The target is the HK97-gp10 family putative phage morphogenesis protein from Limosilactobacillus.

Target sequence: MRTLAKTIRIEGLDKLQAGLKGRMNLTEVPQIVKKHGAQLSSGTQSRMQAAYTHGYSTGRTRRSVKPIFIDGGMTVSVGPTTDYFPYLEFGTRFMSAMPTLKPAFDVQSQLFINELKRLMQ

Starting minibinder sequence: DAEALRRLVEAIIEEARRLPDGEVRAVRVTLRDEDGEPVPVEAQYLRLDDYIFIFVYPDGGPRPRMLALRA

Co-folded model of the target and the binder:
């Protein structure tokens, strides 16, 4: 995902003018990415607070969740940084899975797509 | 793996360029890491005018990503 993002540039004024008929403009895209990245991060943390119980969490995984923005805000990656997050998300032989990030991502990606579709109208 | 995911995203970009404006496409593929272990990946994508949007969830690998890029 590296060279295409770096080599893509905003085209001339004619394309910007053509995109103004109720369509998203070039300055709004990073704002929308930022909004949904922050919402995914917050939604994941809320799910972790509700799901992680009974002495297996000190809040360390929850507090490590943050959005990472790259490519000038055109890409966002969200997730915790703790080594034991996969065991919480997927479970083990001795612990039931407690999915948090996956359901938050499913909800947020749909919200993102729905917003894009509205802007296309 | 990072290389395999990059190839998948590049294939999605090429396909998305040909989509009707606003049409959402979804795929689920299984990639292999360097050790041969499966990495299921779910993705959705669409194109709006000159923009491609990709939503990628690698299950048990790199963090999920939401991407916008110009095509």
């Amino acid at each position: 995902m590296r060279t295409l993002a770096k080599t893509i540039r905003i085209e001339g004024l004619d394309k910007l003018q053509a995109g103004l008929k109720g369509r998203m403009n070039l300055t709004e895209v990073p704002q929308i990415v930022k909004k949904h990245g922050a919402q995914l991060s917050s939604g994941t943390q809320s799910r972790m607070q509700a799901a992680y119980t009974h002495g297996y969490s000190t809040g360390r995984t929850r507090r490590s969740v943050k959005p990472i923005f790259i490519d000038g805000g055109m890409t966002v990656s969200v997730g915790p940084t703790t080594d034991y997050f996969p065991y919480l998300e997927f479970g083990t032989r001795f612990m039931s899975a407690m999915p948090t990030l996956k359901p938050a991502f499913d909800v947020q990606s749909q919200l993102f797509i729905n917003e894009l579709k509205r802007l296309m109208q | 793996d990072a290389e395999a995911l990059r190839r998948l995203v590049e294939a999605i970009i090429e396909e998305a360029r040909r989509l009707p404006d606003g049409e959402v496409r979804a795929v689920r593929v299984t990639l292999r890491d360097e050790d041969g272990e499966p990495v299921p990946v779910e993705a959705q994508y669409l194109r709006l005018d000159d923009y491609i949007f990709i939503f990628v969830y690698p299950d048990g690998g790199p963090r999920p990503r939401m991407l916008a890029l110009r095509a």

All structures and effects on binding below are computed predictions, presumably reasonable guesses but not measurements.

## Variant 1: p.Phe55Met

Phe55, on the binder's third strand, rests against the target's helical Ser109, Phe112 and Ile113. Is the p.Phe55Met variant a stronger binder than the starting design?

No, it is predicted to be equivalent, and the starting design stays. Methionine keeps those contacts and reaches the target's Phe105, while the pose shifts and binder Pro64 loses a backbone hydrogen bond to the target's Ser77. A long, flexible, nonpolar chain seems an adequate substitute for the ring.

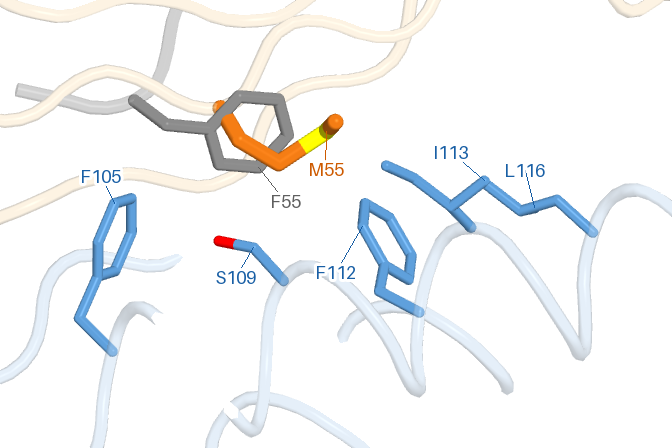
The p.Phe55Met site with the target's Phe105, Ser109, Phe112 and Ile113, showing the old side chain in gray, the new one in orange and target residues in blue. Dashes in these pictures mark polar contacts in a single prediction; a bond that most other predictions lack is treated as absent in the text.

## Variant 2: p.Arg6Lys + p.Leu67Tyr

Arg6, in the binder's first helix, has no lasting target contact, while Leu67, on its fourth strand, touches the target's Thr75. What happens to binding in this variant?

It likely drops sharply. Lys6 stays clear of the target and Tyr67 still meets Thr75, but binder Met66 loses the target's Leu40. These small changes hardly explain the drop, and the pairing hides which mutation is responsible.

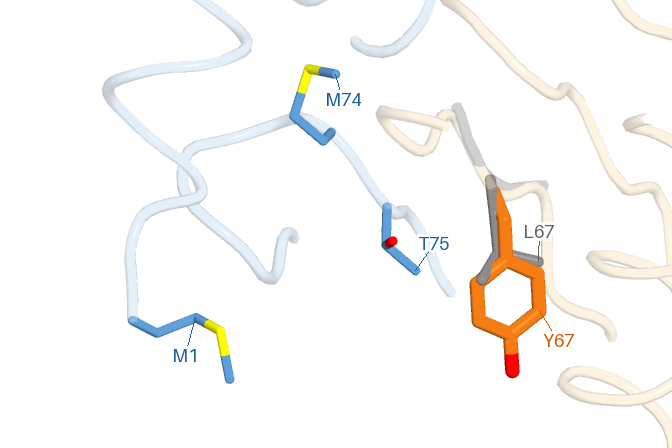
The p.Leu67Tyr site with the target's Met1, Met74 and Thr75.

## Variant 3: p.Gly60Met

Gly60, in a binder loop, only grazes the target's Phe90. How does p.Gly60Met stack up against the best design so far?

Behind it, by prediction. Met60 finds no steady partner, and the pose shifts. Binder Tyr57 gains a hydrogen bond to the target's Glu89, but Tyr51, Phe53 and Pro64 lose their respective contacts with the target's Leu26, Phe112 and Ser77. The loop may need glycine's backbone freedom.

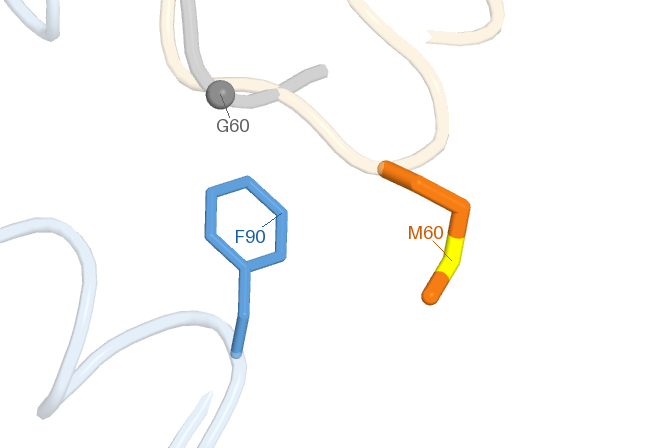
The p.Gly60Met site near the target's Phe90, with the old binder laid onto the new pose.

## Variant 4: p.Pro64Val + p.Leu67Lys

On the binder's fourth strand, Pro64 makes backbone hydrogen bonds to the target's Ser77 and Val78 and touches its Leu101 and Phe105. Leu67 lies against the target's Thr75. Might this variant be expected to bind more poorly?

No, binding should be similar, and neither mutation is kept. Val64 loses the Ser77 bond but adds nonpolar contact with the target's Leu40 and Val78. Lys67 hydrogen-bonds to Thr75 and forms a salt bridge with the target's Asp71. Both residues look plausible here, yet their new contacts bring no net predicted gain.

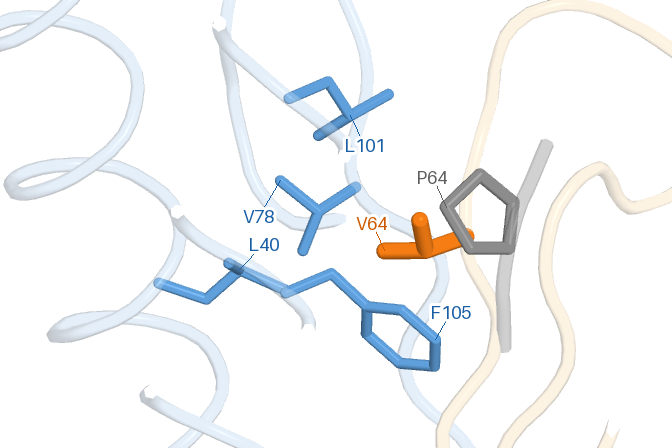
The p.Pro64Val site with the target's Leu40, Val78, Leu101 and Phe105.

## Variant 5: p.Phe53Tyr + p.Arg70Asn

Phe53, on the binder's third strand, nestles among the target's Met24, Phe112 and Leu116. Arg70, near the binder's end, touches the target's Leu26 and sits close to the like-charged Lys15. Does this pair undermine what the best design so far does well?

Yes, it is predicted to undermine it severely, leaving no reliable placement for the binder. Tyrosine's hydroxyl may be unwelcome in such oily surroundings, though the loss of Arg70 could also matter.

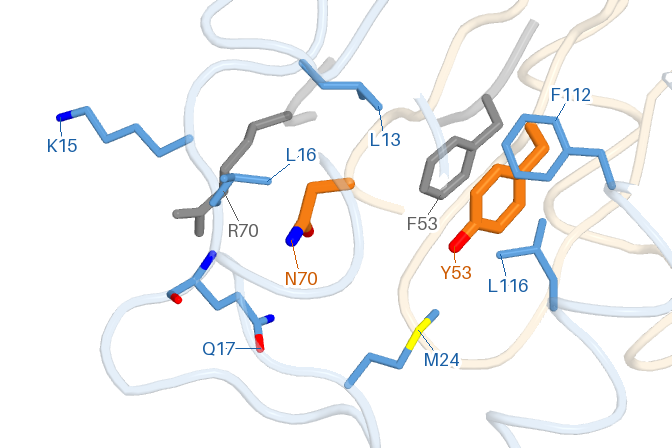
The p.Phe53Tyr + p.Arg70Asn sites with the target's Lys15, Met24, Phe112 and Leu116.

## Variant 6: p.Glu42Asp + p.Ala68Arg

Glu42, on the binder's second strand, forms a salt bridge with the target's Lys102, near the like-charged Asp106. Ala68, on the fourth strand, pairs its backbone with the target's Met74. Do these mutations damage binding?

They do: predicted binding suffers greatly, and the binder's position becomes uncertain. The shorter aspartate might fall short of Lys102, or the bulky arginine might disturb the strand pairing.

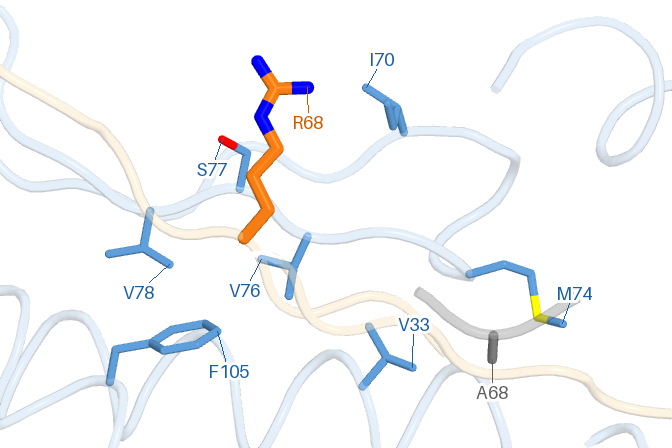
The p.Ala68Arg site with the target's Val33, Ile70, Met74 and Val76, the variant laid onto the earlier design's pose.

## Variant 7: p.Arg63Gln

Arg63, in the loop before the binder's fourth strand, touches the target's Ile68, Val78 and Gly79 and hydrogen-bonds to the Gly79 backbone. Is the p.Arg63Gln variant a stronger binder than the best design so far?

Yes, it is predicted to be stronger, and it becomes the design that subsequent variants are made from. Gln63 gives up Ile68 but keeps the other contacts and adds hydrogen bonds to the target's Ser77 and the backbone of Pro80. Its shorter, neutral amide can both donate and accept hydrogen bonds, which probably suits this junction of strand and loop.

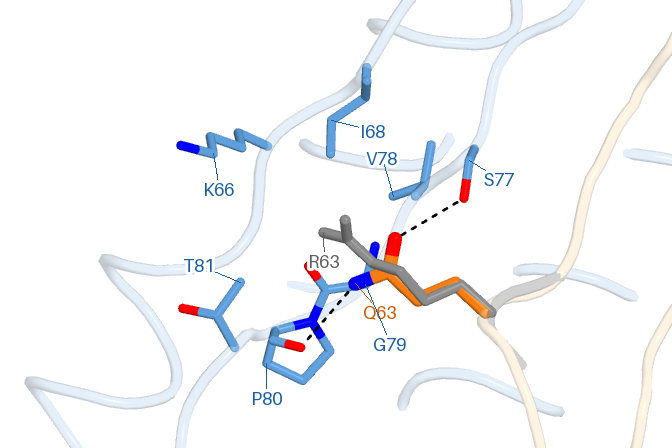
The p.Arg63Gln site with the target's Ile68, Ser77, Val78, Gly79 and Pro80.

## Variant 8: p.Phe55Tyr + p.Ala68Asn

Binder Phe55 now touches the target's Phe105 as well as Ser109, Phe112 and Ile113, and binder Ala68 pairs with the target's Met74 backbone. What happens to binding in this variant?

It likely falls steeply, with no trustworthy pose emerging. Each mutation puts a polar group on a nonpolar side chain at the interface, where burying it could be costly. Their effects cannot be separated.

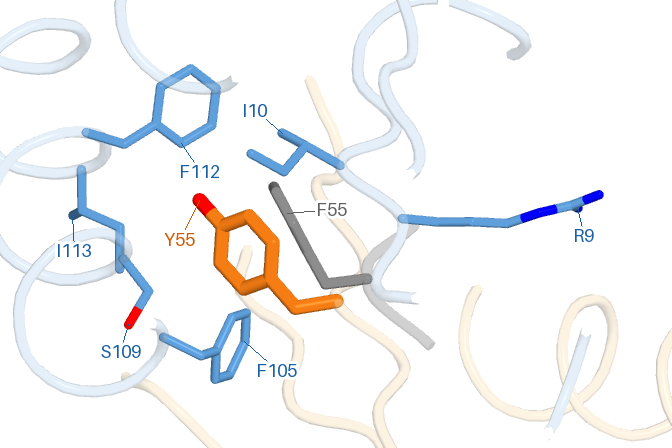
The p.Phe55Tyr site with the target's Phe105, Ser109, Phe112 and Ile113.

## Variant 9: p.Asp59Pro

Asp59, in the binder loop after the third strand, leans against the target's Phe90. How does p.Asp59Pro stack up against the best design so far?

It is predicted to trail far behind. Pro59 still meets Phe90, although binder Phe53 loses a contact with the target's Val29. The contacts explain little, but proline may restrict a loop that also fared poorly when Gly60 was replaced.

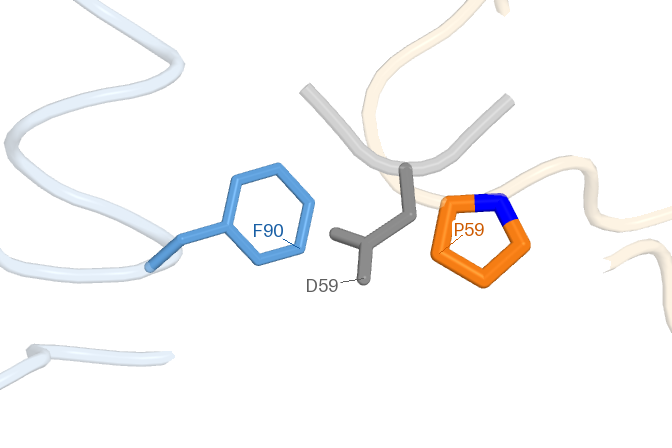
The p.Asp59Pro site with the target's Phe90.

## Variant 10: p.Phe53Leu + p.Tyr57Gln

On the binder's third strand, Phe53 contacts the target's Met24, Val29, Phe112 and Leu116, and Tyr57 contacts its Leu101, Lys102 and Phe105. Might this variant be expected to bind more poorly?

Yes, much poorer binding is expected, and no dependable complex is modelled. Replacing both rings probably removes too much nonpolar surface, though either mutation could dominate.

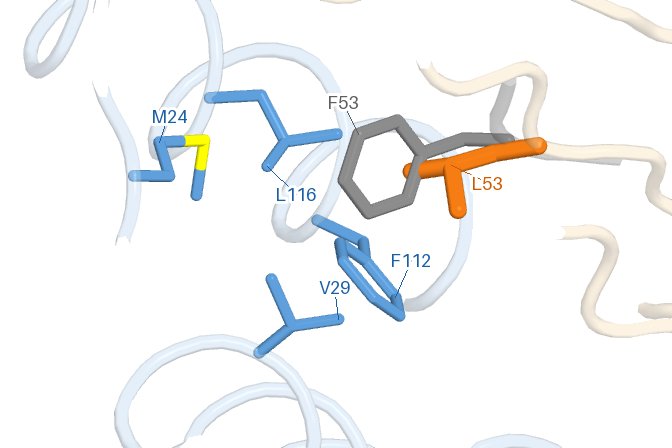
The p.Phe53Leu site with the target's Met24, Val29, Phe112 and Leu116, the variant laid onto the earlier design's pose.

## Variant 11: p.Val56Leu

Val56, on the binder's third strand, just brushes the target's Phe105. Does p.Val56Leu undermine what the best design so far does well?

Yes, predicted binding weakens. Leu56 remains marginal to the interface, and binder Leu46 even gains contact with the target's Ile113, so the contacts offer no explanation. Valine's branched shape favors strands and may support the binder's own sheet better.

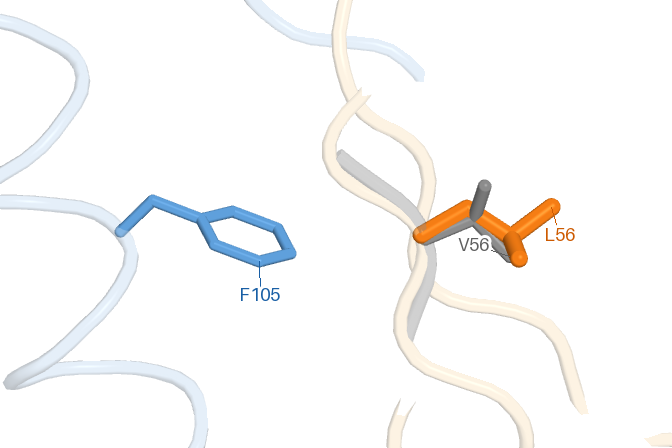
The p.Val56Leu site with the target's Phe105.

## Variant 12: p.Gln44Lys

Gln44, on the binder's second strand, makes only glancing contact with the target's Ser109 and Ile113. Does p.Gln44Lys damage binding?

It doesn't: predicted binding holds steady, and the mutation is not kept. Lys44 hydrogen-bonds to Ser109, while binder Leu46 gains the target's Ile113 and binder Phe53 loses the target's Val29. A hydrogen bond at the rim probably adds little because it competes with water.

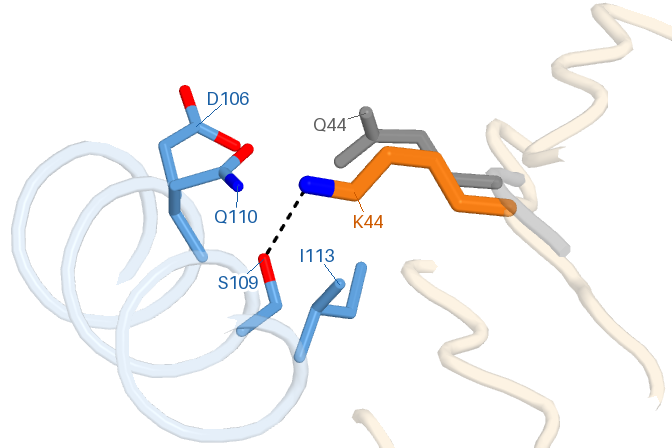
The p.Gln44Lys site with the target's Asp106, Ser109, Gln110 and Ile113.

## Variant 13: p.Phe55Leu

Binder Phe55 spans the target's helix from Phe105 through Ser109 to Phe112 and Ile113. Is the p.Phe55Leu variant a stronger binder than the best design so far?

No, it is predicted to be far weaker. Leu55 keeps the other partners but misses Phe105, and binder Met66 loses the target's His36. Methionine reached Phe105 and was tolerated in the starting design, so being nonpolar seems insufficient here. The shorter, forked leucine may have the wrong reach or shape.

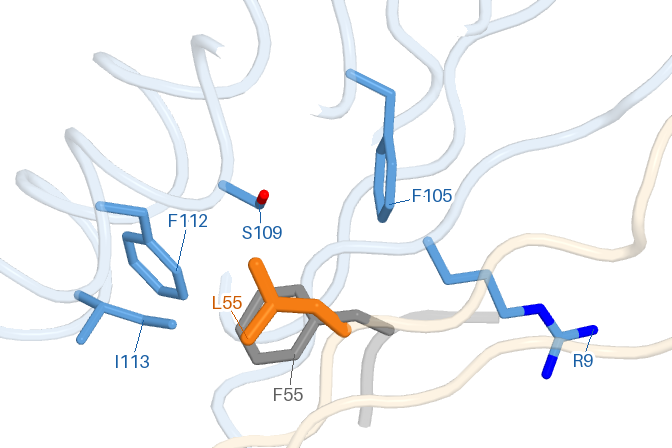
The p.Phe55Leu site with the target's Phe105, Ser109, Phe112 and Ile113.

## Variant 14: p.Phe53Tyr + p.Phe55Tyr

The binder's Phe53 and Phe55 flank the target's Phe112, covering a patch that extends from Phe105 to Leu116, Met24 and Val29. What happens to binding when both become tyrosine?

It likely goes down a long way, and the binder cannot be placed with confidence. Only hydroxyl groups have been added, suggesting that at least one site lacks room or a polar partner for them. This fits the earlier tyrosine variants, though neither mutation has been tried alone.

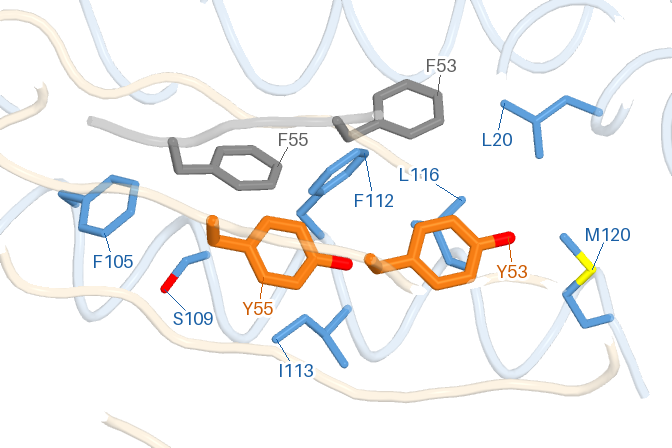
The p.Phe53Tyr + p.Phe55Tyr sites with the target's Phe105, Ser109, Phe112, Ile113 and Leu116.

## Variant 15: p.Val24Tyr + p.Tyr51Met

Val24, in a binder loop, touches the target's Ile113, and Tyr51, on the third strand, lies against the target's Val29 and Met74. How does this variant stack up against the best design so far?

Far behind it in the prediction, with no convincing docked arrangement. A ring at position 24 may crowd the target's helix, or methionine may cover less than Tyr51 does.

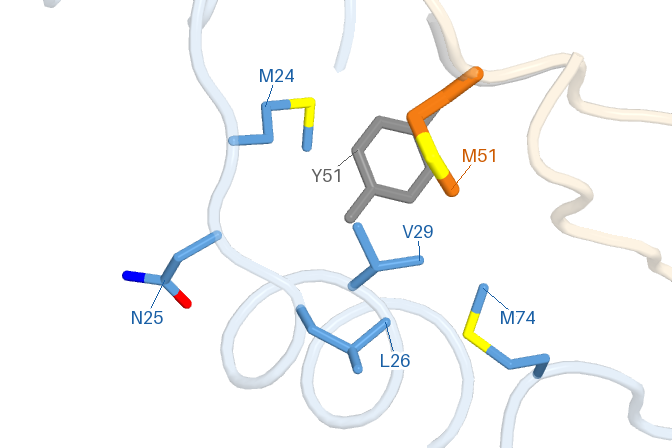
The p.Tyr51Met site with the target's Leu26, Val29 and Met74, the variant laid onto the earlier design's pose.

## Variant 16: p.Leu46Trp

Leu46, on the binder's second strand, lightly contacts the target's Ile113 and Leu116. Might the p.Leu46Trp variant be expected to bind more poorly?

Yes, far poorer binding is expected, and the pose is unresolved. Light contact need not mean spare room: tryptophan's large, rigid rings may collide with the target's helix or with neighboring binder side chains.

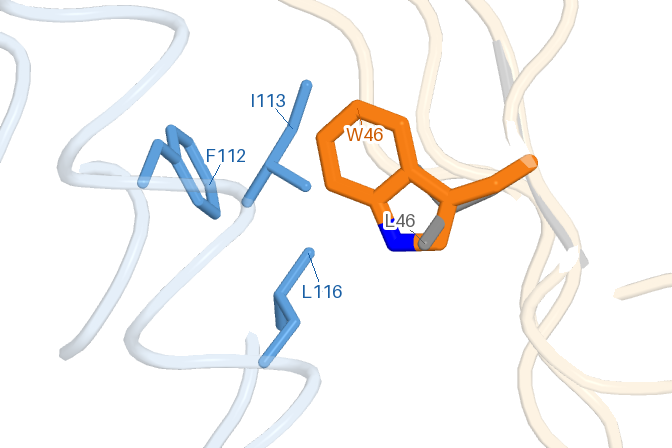
The p.Leu46Trp site with the target's Phe112, Ile113 and Leu116, the variant laid onto the earlier design's pose.

## Variant 17: p.Leu67Phe

Leu67, on the binder's fourth strand, sits against the target's Thr75. Does p.Leu67Phe undermine what the best design so far does well?

Yes, and the predicted loss is large. Phe67 still touches Thr75, so the contacts do not reveal why. The variant carrying tyrosine here also fared badly, whereas the one carrying lysine kept pace, suggesting that this position dislikes aromatic rings.

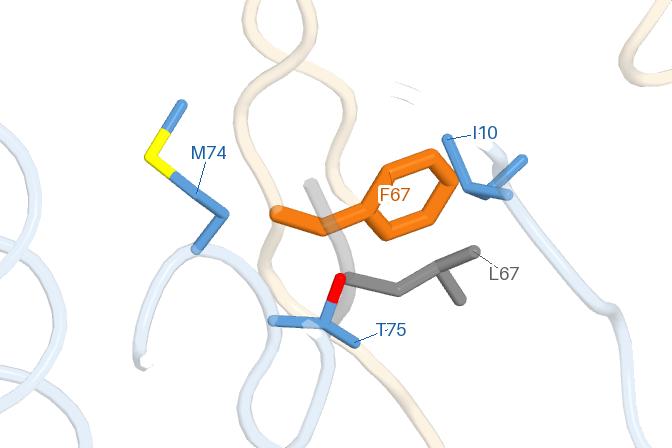
The p.Leu67Phe site with the target's Ile10, Met74 and Thr75.

## Variant 18: p.Pro64Val + p.Met66Phe

On the binder's fourth strand, Pro64 touches the target's Leu101 and Phe105, and Met66 sits among its His36, Leu40, Val76, Phe105 and Phe112. Their backbones pair with the target's Val78 and Val76, respectively. Do these mutations damage binding?

They don't: predicted binding improves, and both are kept. The backbone pairing persists, Val64 adds contact with Val78, and Phe66 retains methionine's partners while reaching the target's Gln108 and Ser109. Binder Tyr57, Asp59 and Gln63 let go of the target's Leu101, Phe90 and Val78, respectively.

The ring probably fills the space between the target's strand and helices more fully. Val64 appeared earlier without a net gain, but beside a different mutation, so the credit stays with the pair.

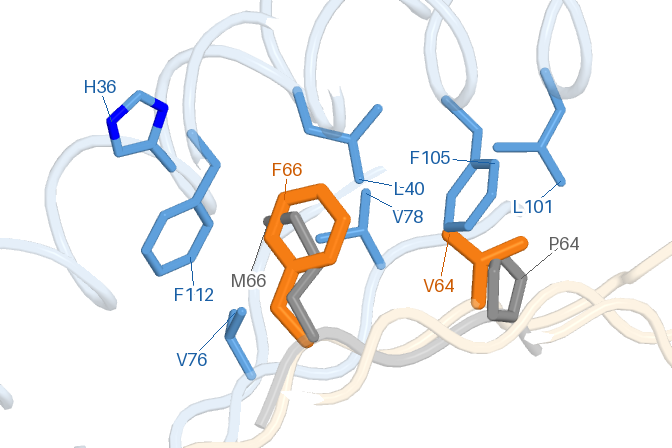
The p.Pro64Val + p.Met66Phe sites with the target's His36, Leu40, Val76, Val78, Leu101, Phe105 and Phe112.

## What the predictions favor

The best design overall carries p.Arg63Gln + p.Pro64Val + p.Met66Phe. It is predicted to bind better than the starting design, with a confidently modelled interface.

Final sequence: DAEALRRLVEAIIEEARRLPDGEVRAVRVTLRDEDGEPVPVEAQYLRLDDYIFIFVYPDGGPQVRFLALRA

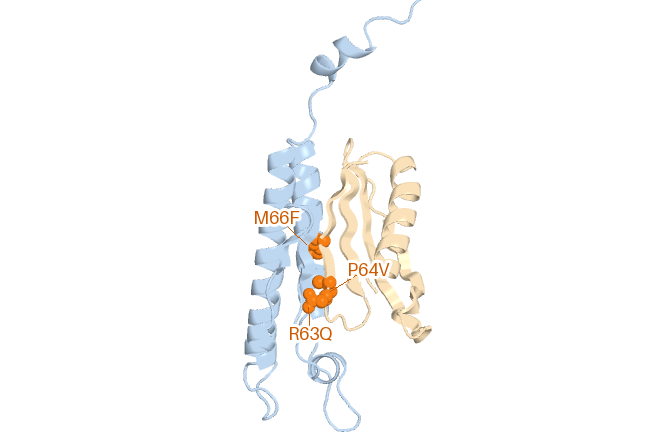
The whole final complex, with the target in pale blue, the binder in pale orange and side chains that differ from the start as orange spheres.

The predictions favor a binder that extends the target's sheet while covering the nonpolar faces of its helices. Binder positions 64, 66 and 68 pair their backbones with the target's Val78, Val76 and Met74. Valine at 64 together with phenylalanine at 66 is the favored filling, and a neutral amide at 63 suits the target's Ser77, Gly79 and Pro80.

On the neighboring binder strand, the predictions favor Phe53 and a long nonpolar residue at 55, phenylalanine or possibly methionine, around the target's Phe112. Tyr51 and Tyr57 flank them, Val24 and Leu48 cover the target's Ile113, Leu116 and Met120, and Glu42 meets the target's Lys102. These supporting residues were never changed alone, so their individual importance is less certain.

In the binder, the predictions argue against leucine at 55 or 56, tryptophan at 46, aromatic rings at 67, and proline at 59 or methionine at 60 in the loop. On evidence from paired mutations only, they also discourage tyrosine at 53 or 55 and larger polar side chains at 68.